# Minibinder edits against holo-[acyl-carrier-protein] synthase

Target, holo-[acyl-carrier-protein] synthase from an Acholeplasmataceae bacterium: MKNIGIDIVENVRFDSFIDNPRKYSRILSDKEKDLFARITNKSRKREFLAGRFAAKEAVIKALAHSGYSFKYTRISVLNAPDGSPYVELEDCPAVKILLSLSHGKENTVAVAVLVDKDE

Starting binder: VRRYGLEALLRQPSDARLDRAIDRVDRRVAATSDPAERRELERELNALIRVEYLFSQDPELRRAVARMPEADRAELARVAREGGFDVADLD

Predicted starting complex, target first:
Amino acid sequence: MKNIGIDIVENVRFDSFIDNPRKYSRILSDKEKDLFARITNKSRKREFLAGRFAAKEAVIKALAHSGYSFKYTRISVLNAPDGSPYVELEDCPAVKILLSLSHGKENTVAVAVLVDKDE
Amino acid sequence: VRRYGLEALLRQPSDARLDRAIDRVDRRVAATSDPAERRELERELNALIRVEYLFSQDPELRRAVARMPEADRAELARVAREGGFDVADLD
């Protein structure tokens, strides 16, 4: 299936990002920066950044054959009321991406699926 | 795919050079009114941030990439721009 992206990231590589707004603001959308600002625990900040980066990489791969291109800050990974992650693409409400995240001790894995709007 | 010095950056990687390159490309993304150019610049921007991620906490990887044959660095740059990049791709 050509509309699937998968990505794995090493969690510790985000340690240099956690306390560096110049670095994480290049990855996070404005909405995600608001969410990130509420996190006080360093381990949770690492998990958040790793999750968002892995998710956005998976999204970009899922879109590779679609003609769409997005810098990271134009992709928002948000949470529904039940806690499940969902994707917003800036100015592209017709494009639907299904997303799944899995956090391990050392790595974070994301899977993104591009879905036709009529499915 | 436009080249914004990613290959040259990989030859002599440093946090300061990465930071300036990312800022330069991001400013060009904001300045362009051409959708095709914006897509290419956004792809380059993502590639630079991908490299920043990969080199974070890994000075040995930085040195190894700087010592690679130019053809291998060019391949690394190509993979970084395509968005299939992970640590295994650098071994």

All structures and binding outcomes here are computed, and none has been measured.

## D19N, E42D, D58N

The binder's D19 (helix 2), E42 (helix 3) and D58 (loop) form salt bridges with target R22 and R26, R74, and R13, respectively. Relative to the starting design, this mutant is predicted to bind worse. Its placement is uncertain, but removing two negative charges and shortening a third acid plausibly weakens these pairings.

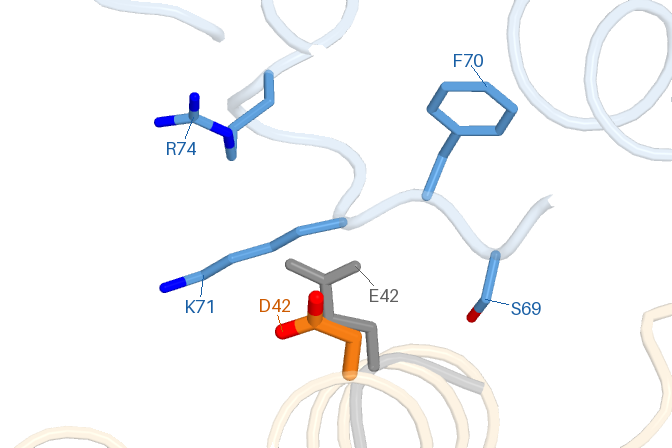
E42D near target K71 and R74, with the old side chain gray, the new one orange and target residues blue. Throughout, dashed lines are the polar contacts of just the one model drawn; the description keeps to bonds found in a majority of the models.

## E52Y, V87A

Binder E52, on helix 3, lies against target F17 and K23 and pairs with R26, while loop residue V87 grazes target R13. Predicted affinity is lower than the running best's. No reliable pose emerges; tyrosine may be too bulky here.

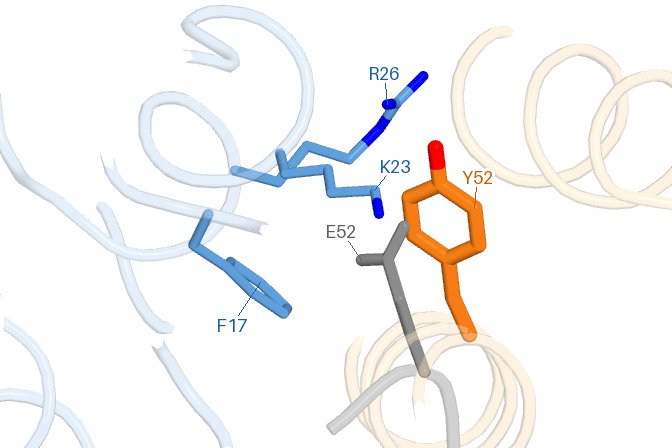
E52Y beside target F17, K23 and R26.

## L45I, E52K

Binder L45, on helix 3, rests on target K71, and E52 pairs with target R26. In this model, the edits leave the binder far worse at binding. The pose is unresolved, though target K23 and R26 could repel the lysine.

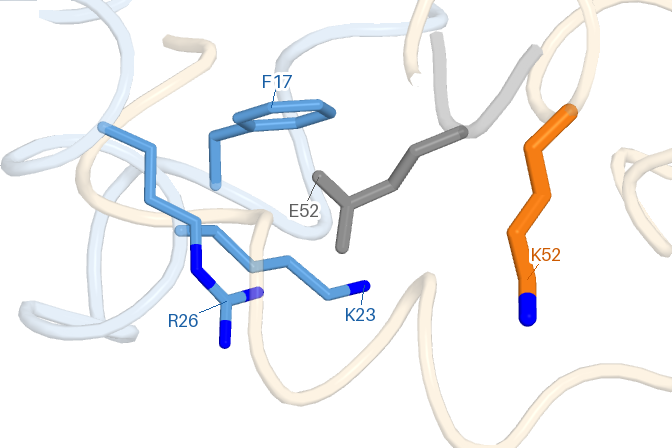
E52K overlaid on the earlier pose, near target F17, K23 and R26.

## L45F, R50I, D58E

Binder L45 touches target K71, while R50 (helix 3) and D58 form salt bridges with target E57 and R13. The mutant is expected to bind worse than the running best. Its contacts are uncertain, but isoleucine cannot replace the charge pairing with E57.

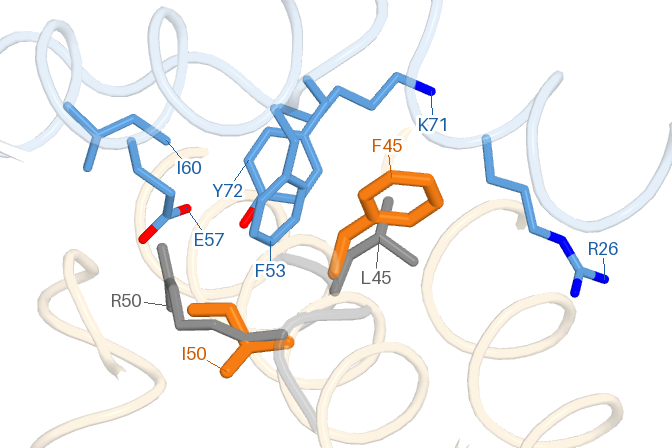
R50I and L45F near target E57, I60, K71 and Y72.

## E52M, A64R, V87P

Binder E52 meets target F17, K23 and R26, A64 (helix 4) has no lasting contact, and V87 brushes target R13. Predicted affinity is far higher, making this the running best.

M52 gives up the salt bridge and packs against all three neighbors, while binder I49 loses target I27. R64 and P87 gain no contacts. Flexible, nonpolar methionine likely suits the aromatic ring and the hydrocarbon stems of lysine and arginine, although no mutant isolates it.

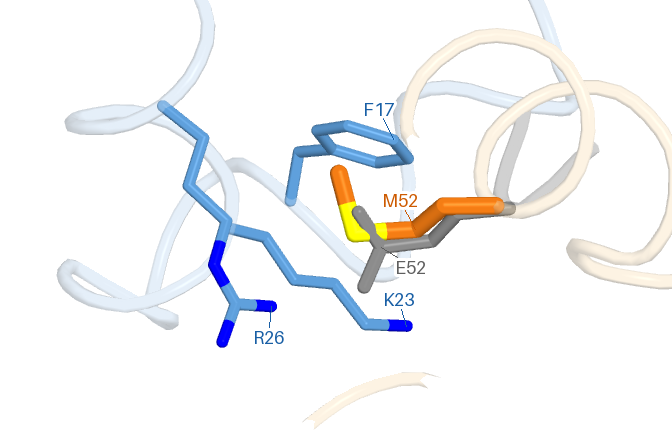
E52M beside target F17, K23 and R26.

## D23F, N46F, Q57K

Binder D23 (helix 2) pairs with target R22 and R26. N46 (helix 3) hydrogen-bonds to the backbone of target F70 and Y72, and Q57 (loop) leans on target R13. Modelled binding is far worse, with no dependable pose. Phenylalanine side chains can supply neither the salt bridges nor the hydrogen bonds, a likely cost.

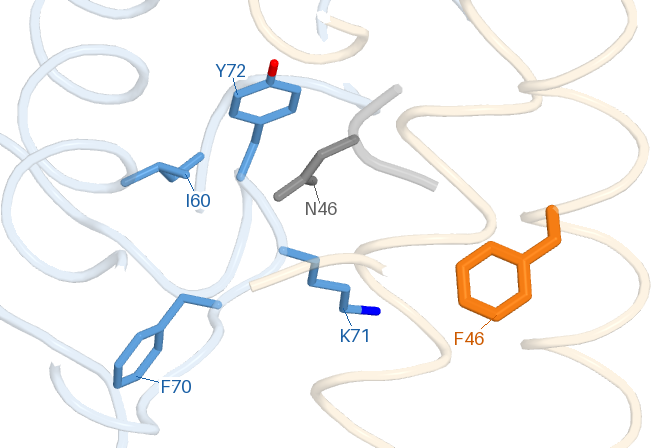
N46F overlaid on the earlier pose, near target I60, F70 and Y72.

## D19Q, M52R

Binder D19 pairs with target R26, and M52 nestles against target F17, K23 and R26. Relative to the running best, this mutant is predicted to bind far worse. The model cannot place it securely; removing an acid and adding arginine plausibly both disfavor this positive patch.

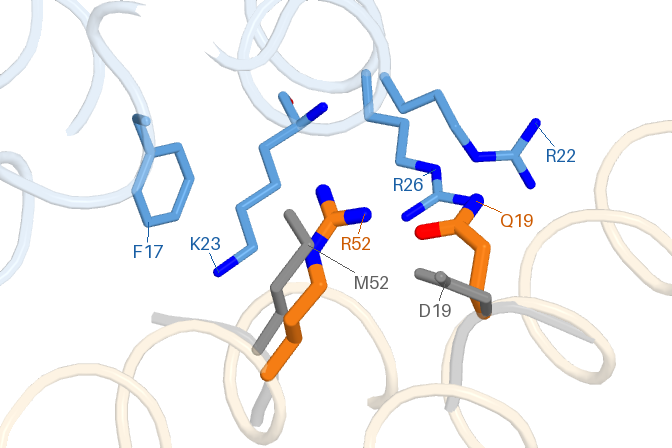
M52R and D19Q overlaid on the earlier pose, near target F17, R22, K23 and R26.

## R50T, D58E

Binder R50 pairs with target E57 and hydrogen-bonds to Y72, while D58 pairs with target R13. Predicted affinity is lower. T50 hydrogen-bonds to both partners, E58 keeps its salt bridge, and binder N46 gains target I60. Losing the charge at 50 is the likeliest cost, though the edits are not separated.

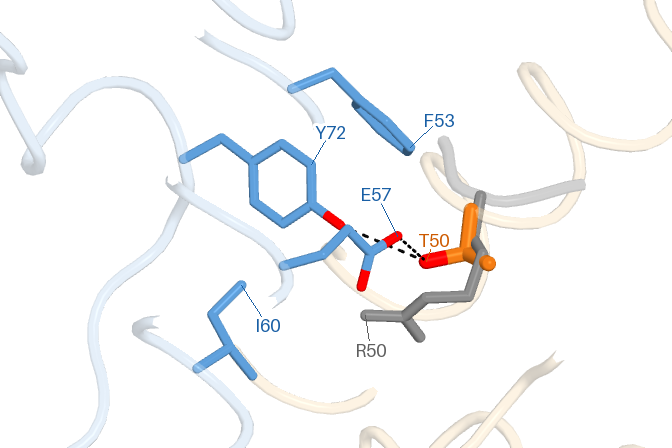
R50T beside target E57, I60 and Y72.

## E42L, Y53F, L54R

Binder E42 contacts target K71 and R74. On the same helix, Y53 sits among target V9, R13, F14 and F53 and hydrogen-bonds to the E10 backbone, while L54's backbone bonds to target R13. Modelled binding is far worse for this mutant.

L42 lies on target S69 and K71, and R54 keeps the backbone bond. The new phenylalanine touches target F14, F17 and F53 but loses V9, R13 and E10. Binder N46 and S56 each lose a hydrogen bond too, suggesting that the tyrosine hydroxyl may help seat the helix.

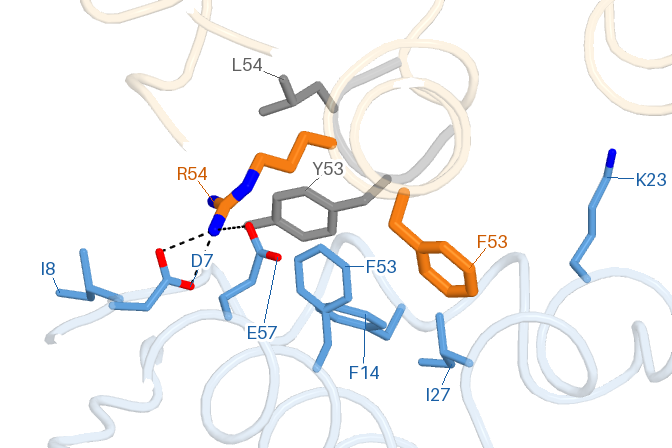
Y53F and L54R near target F14, K23, F53 and E57.

## E42I, N46Q

Binder E42 touches target K71 and pairs with R74, while N46 bonds to the target's F70 and Y72 backbone. This mutant is predicted to bind better and becomes the running best.

I42 trades the salt bridge for packing along target S69, F70 and K71. Q46 keeps the F70 bond and packs against target I60 and Y72, while binder D19 regains target R22. Better nonpolar coverage of this target loop may explain the pair's gain.

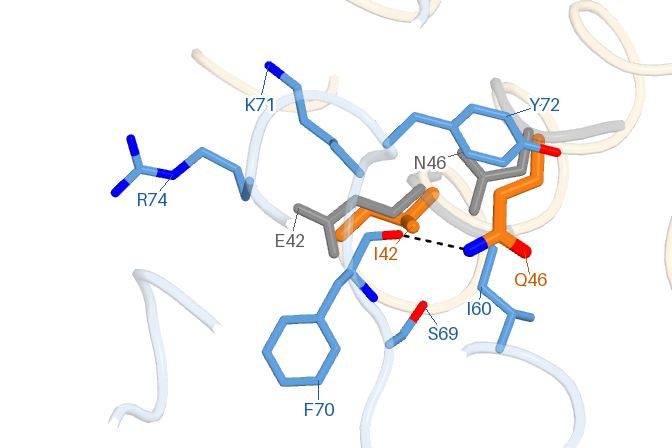
N46Q and E42I near target I60, S69, F70, K71 and Y72.

## D23F, R43Y, S56R

Binder D23 pairs with target R22 and R26, R43 (helix 3) skims target S69, and S56 (loop) hydrogen-bonds to target R13 and S16. Predicted affinity is far lower, and the pose is uncertain. Lost salt bridges and an arginine crowding target R13 are both plausible causes.

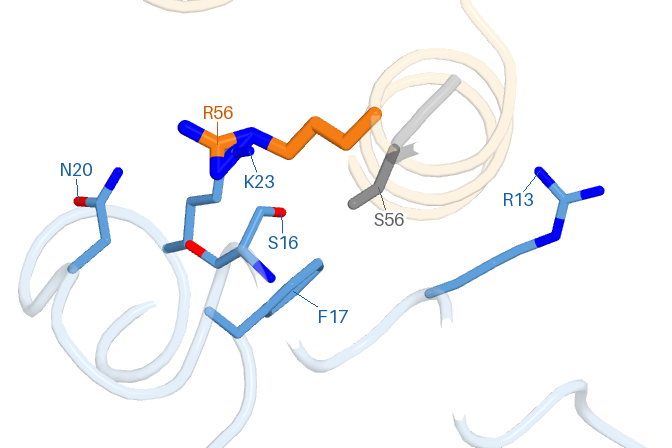
S56R overlaid on the earlier pose, near target R13, S16 and F17.

## I42E, M52R, D58N

Binder I42 covers target S69 to K71, M52 contacts target F17, K23 and R26, and D58 pairs with target R13. In this model, the edits appear to leave the binder far worse at binding. No trustworthy pose results, but arginine at 52 again suggests charge repulsion.

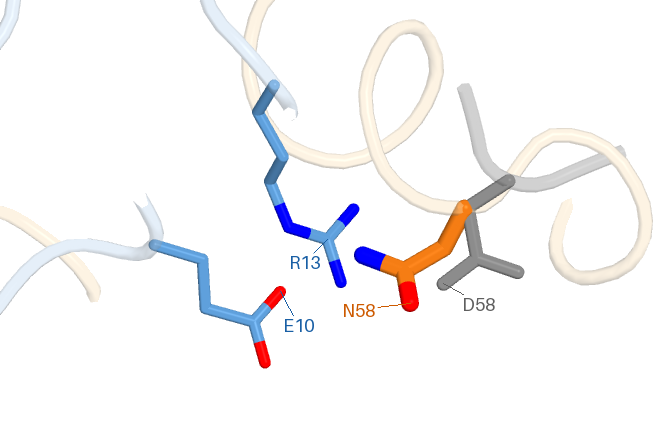
D58N overlaid on the earlier pose, near target E10 and R13.

## D26Y, I42V, M52I

Binder D26 (helix 2) forms a salt bridge with target K71, I42 lies along target S69 to K71, and M52 reaches target F17, K23 and R26. The mutant is expected to bind far worse, and its position is unsettled. Tyrosine removes a charge, while valine and isoleucine may lack the reach of the residues they replace.

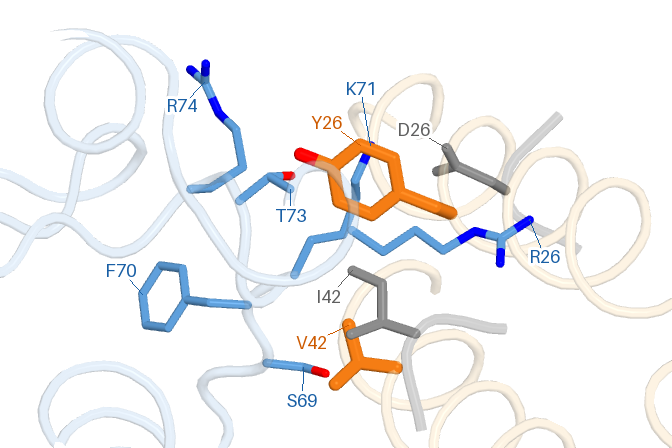
I42V and D26Y overlaid on the earlier pose, near target S69, F70 and K71.

## D19E, R50Q, F55N

Binder D19 pairs with target R22 and R26, R50 pairs with target E57, and F55 (helix 3) only grazes target R13. Predicted affinity is far lower. Without a credible pose the cause is unclear, though the E57 salt bridge is again removed.

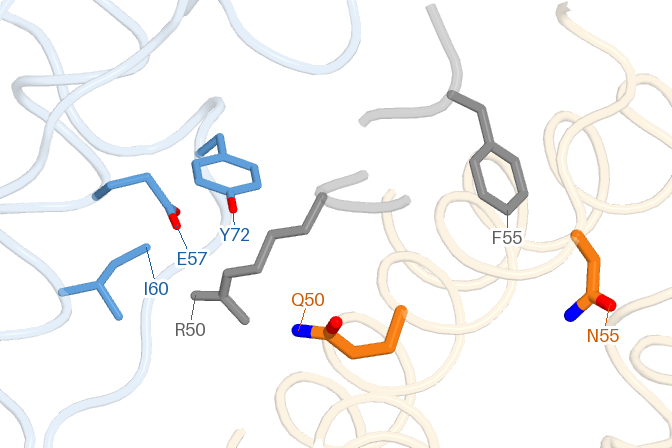
R50Q and F55N overlaid on the earlier pose, near target E57, I60 and Y72.

## S56A, Q57G

Binder S56 hydrogen-bonds to target R13 and S16, and Q57 rests on R13. In this model, binding is about the same, so the running best stays. A56 loses the hydrogen bonds but packs against target R13 and F17, G57 brushes target S16, and binder M52 gains target I27. New packing may offset the lost bonds.

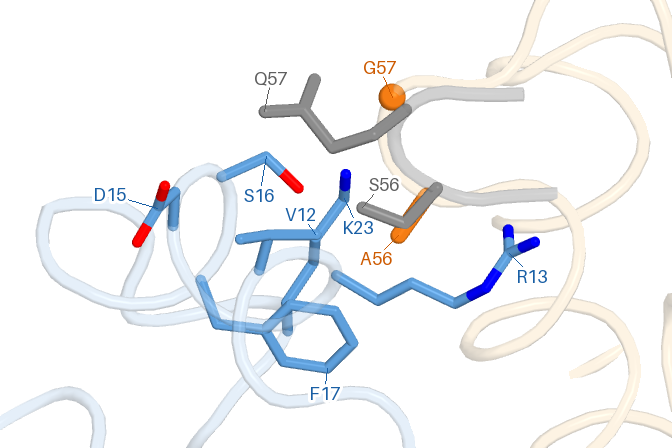
S56A and Q57G near target R13, S16 and F17.

## R39F, I42N, L45P

Along binder helix 3, R39 touches target S69, I42 spans S69 to K71, and L45 meets K71. This mutant is predicted to bind far worse than the running best.

F39 keeps S69, but N42 makes only glancing contact and P45 none that persists. Binder D15 gains target N20 and K23, while Q46 loses target I60 and M52 loses target F17. Proline may distort the helix, compounding the lost packing at 42.

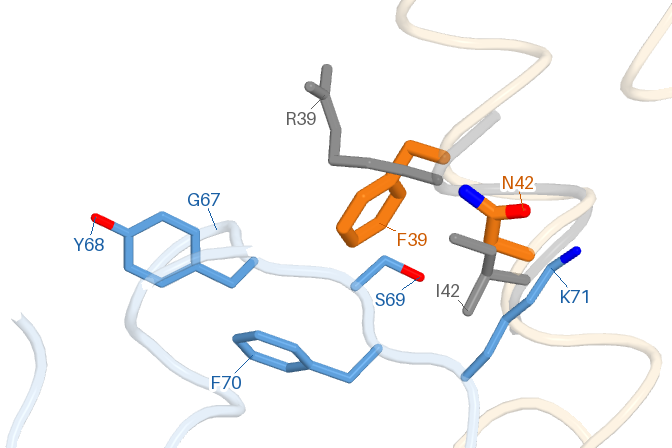
I42N and R39F near target S69, F70 and K71.

## R39Y, R50Q, G83F

Binder R39 touches target S69, R50 pairs with target E57, and loop residue G83 skims target E57 and K61. Predicted affinity is far lower.

Y39 spreads over target G67 to S69, Q50 only hydrogen-bonds and packs with E57, and F83 makes no stable contact. Binder S56 and Q57 also lose some contact with target R13. The missing salt bridge may contribute, as may replacing a flexible glycine.

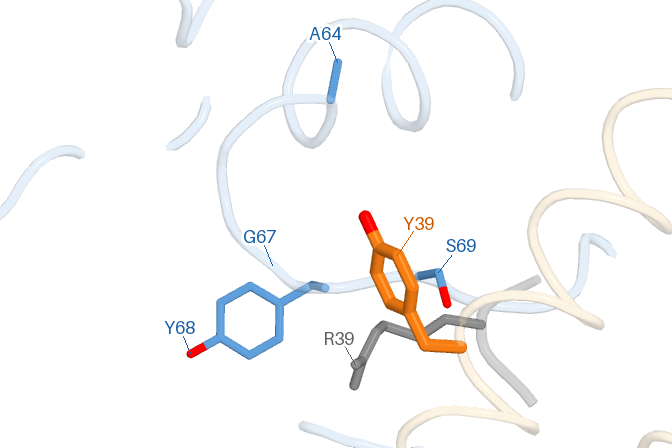
R39Y near target G67, Y68 and S69.

## The overall best design

The best design carries E42I, N46Q, E52M, A64R and V87P. It has a confidently modelled interface and is predicted to bind far better than the start.

Final binder: VRRYGLEALLRQPSDARLDRAIDRVDRRVAATSDPAERRELIRELQALIRVMYLFSQDPELRRRVARMPEADRAELARVAREGGFDPADLD

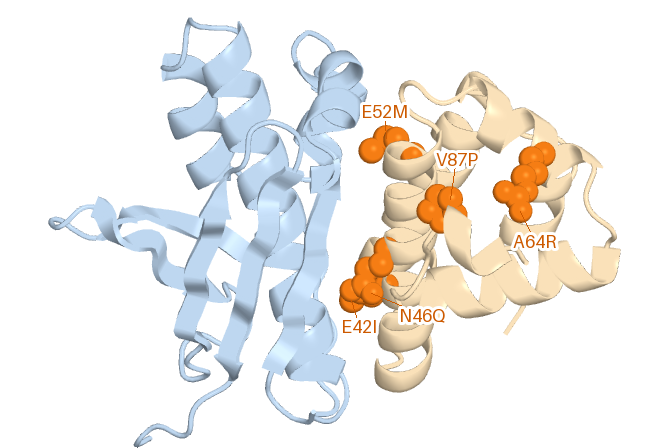
The final complex, with the target pale blue, the binder pale orange and the changed side chains as orange spheres.

## What this target wants

The predictions favor a central helix with close nonpolar packing, flanked by charge pairs. Every mutant combines edits, so individual preferences remain inferences.

On binder helix 3, they favor methionine at 52 against target F17, K23 and R26, and tyrosine at 53, whose ring meets target F14 and F53 and whose hydroxyl can reach the E10 backbone. Isoleucine at 42 and glutamine at 46 suit the target's S69 to Y72 loop, supported by binder L45 and I49. Every replacement of binder R50, the partner of target E57, comes with weaker predicted binding.

Around this core, the predictions favor aspartates at binder 19, 23, 26 and 58, facing target R22, R26, K71 and R13. Binder 56 and 57 tolerate alanine and glycine together.

They disfavor positive charge at 52, proline at 45, aromatic replacements at 23, 26 and 46, and arginine at 56. Hydrophobicity alone appears insufficient: mutants with isoleucine at 52, or leucine or valine at 42, all fare far worse in the model, although their other edits may be responsible.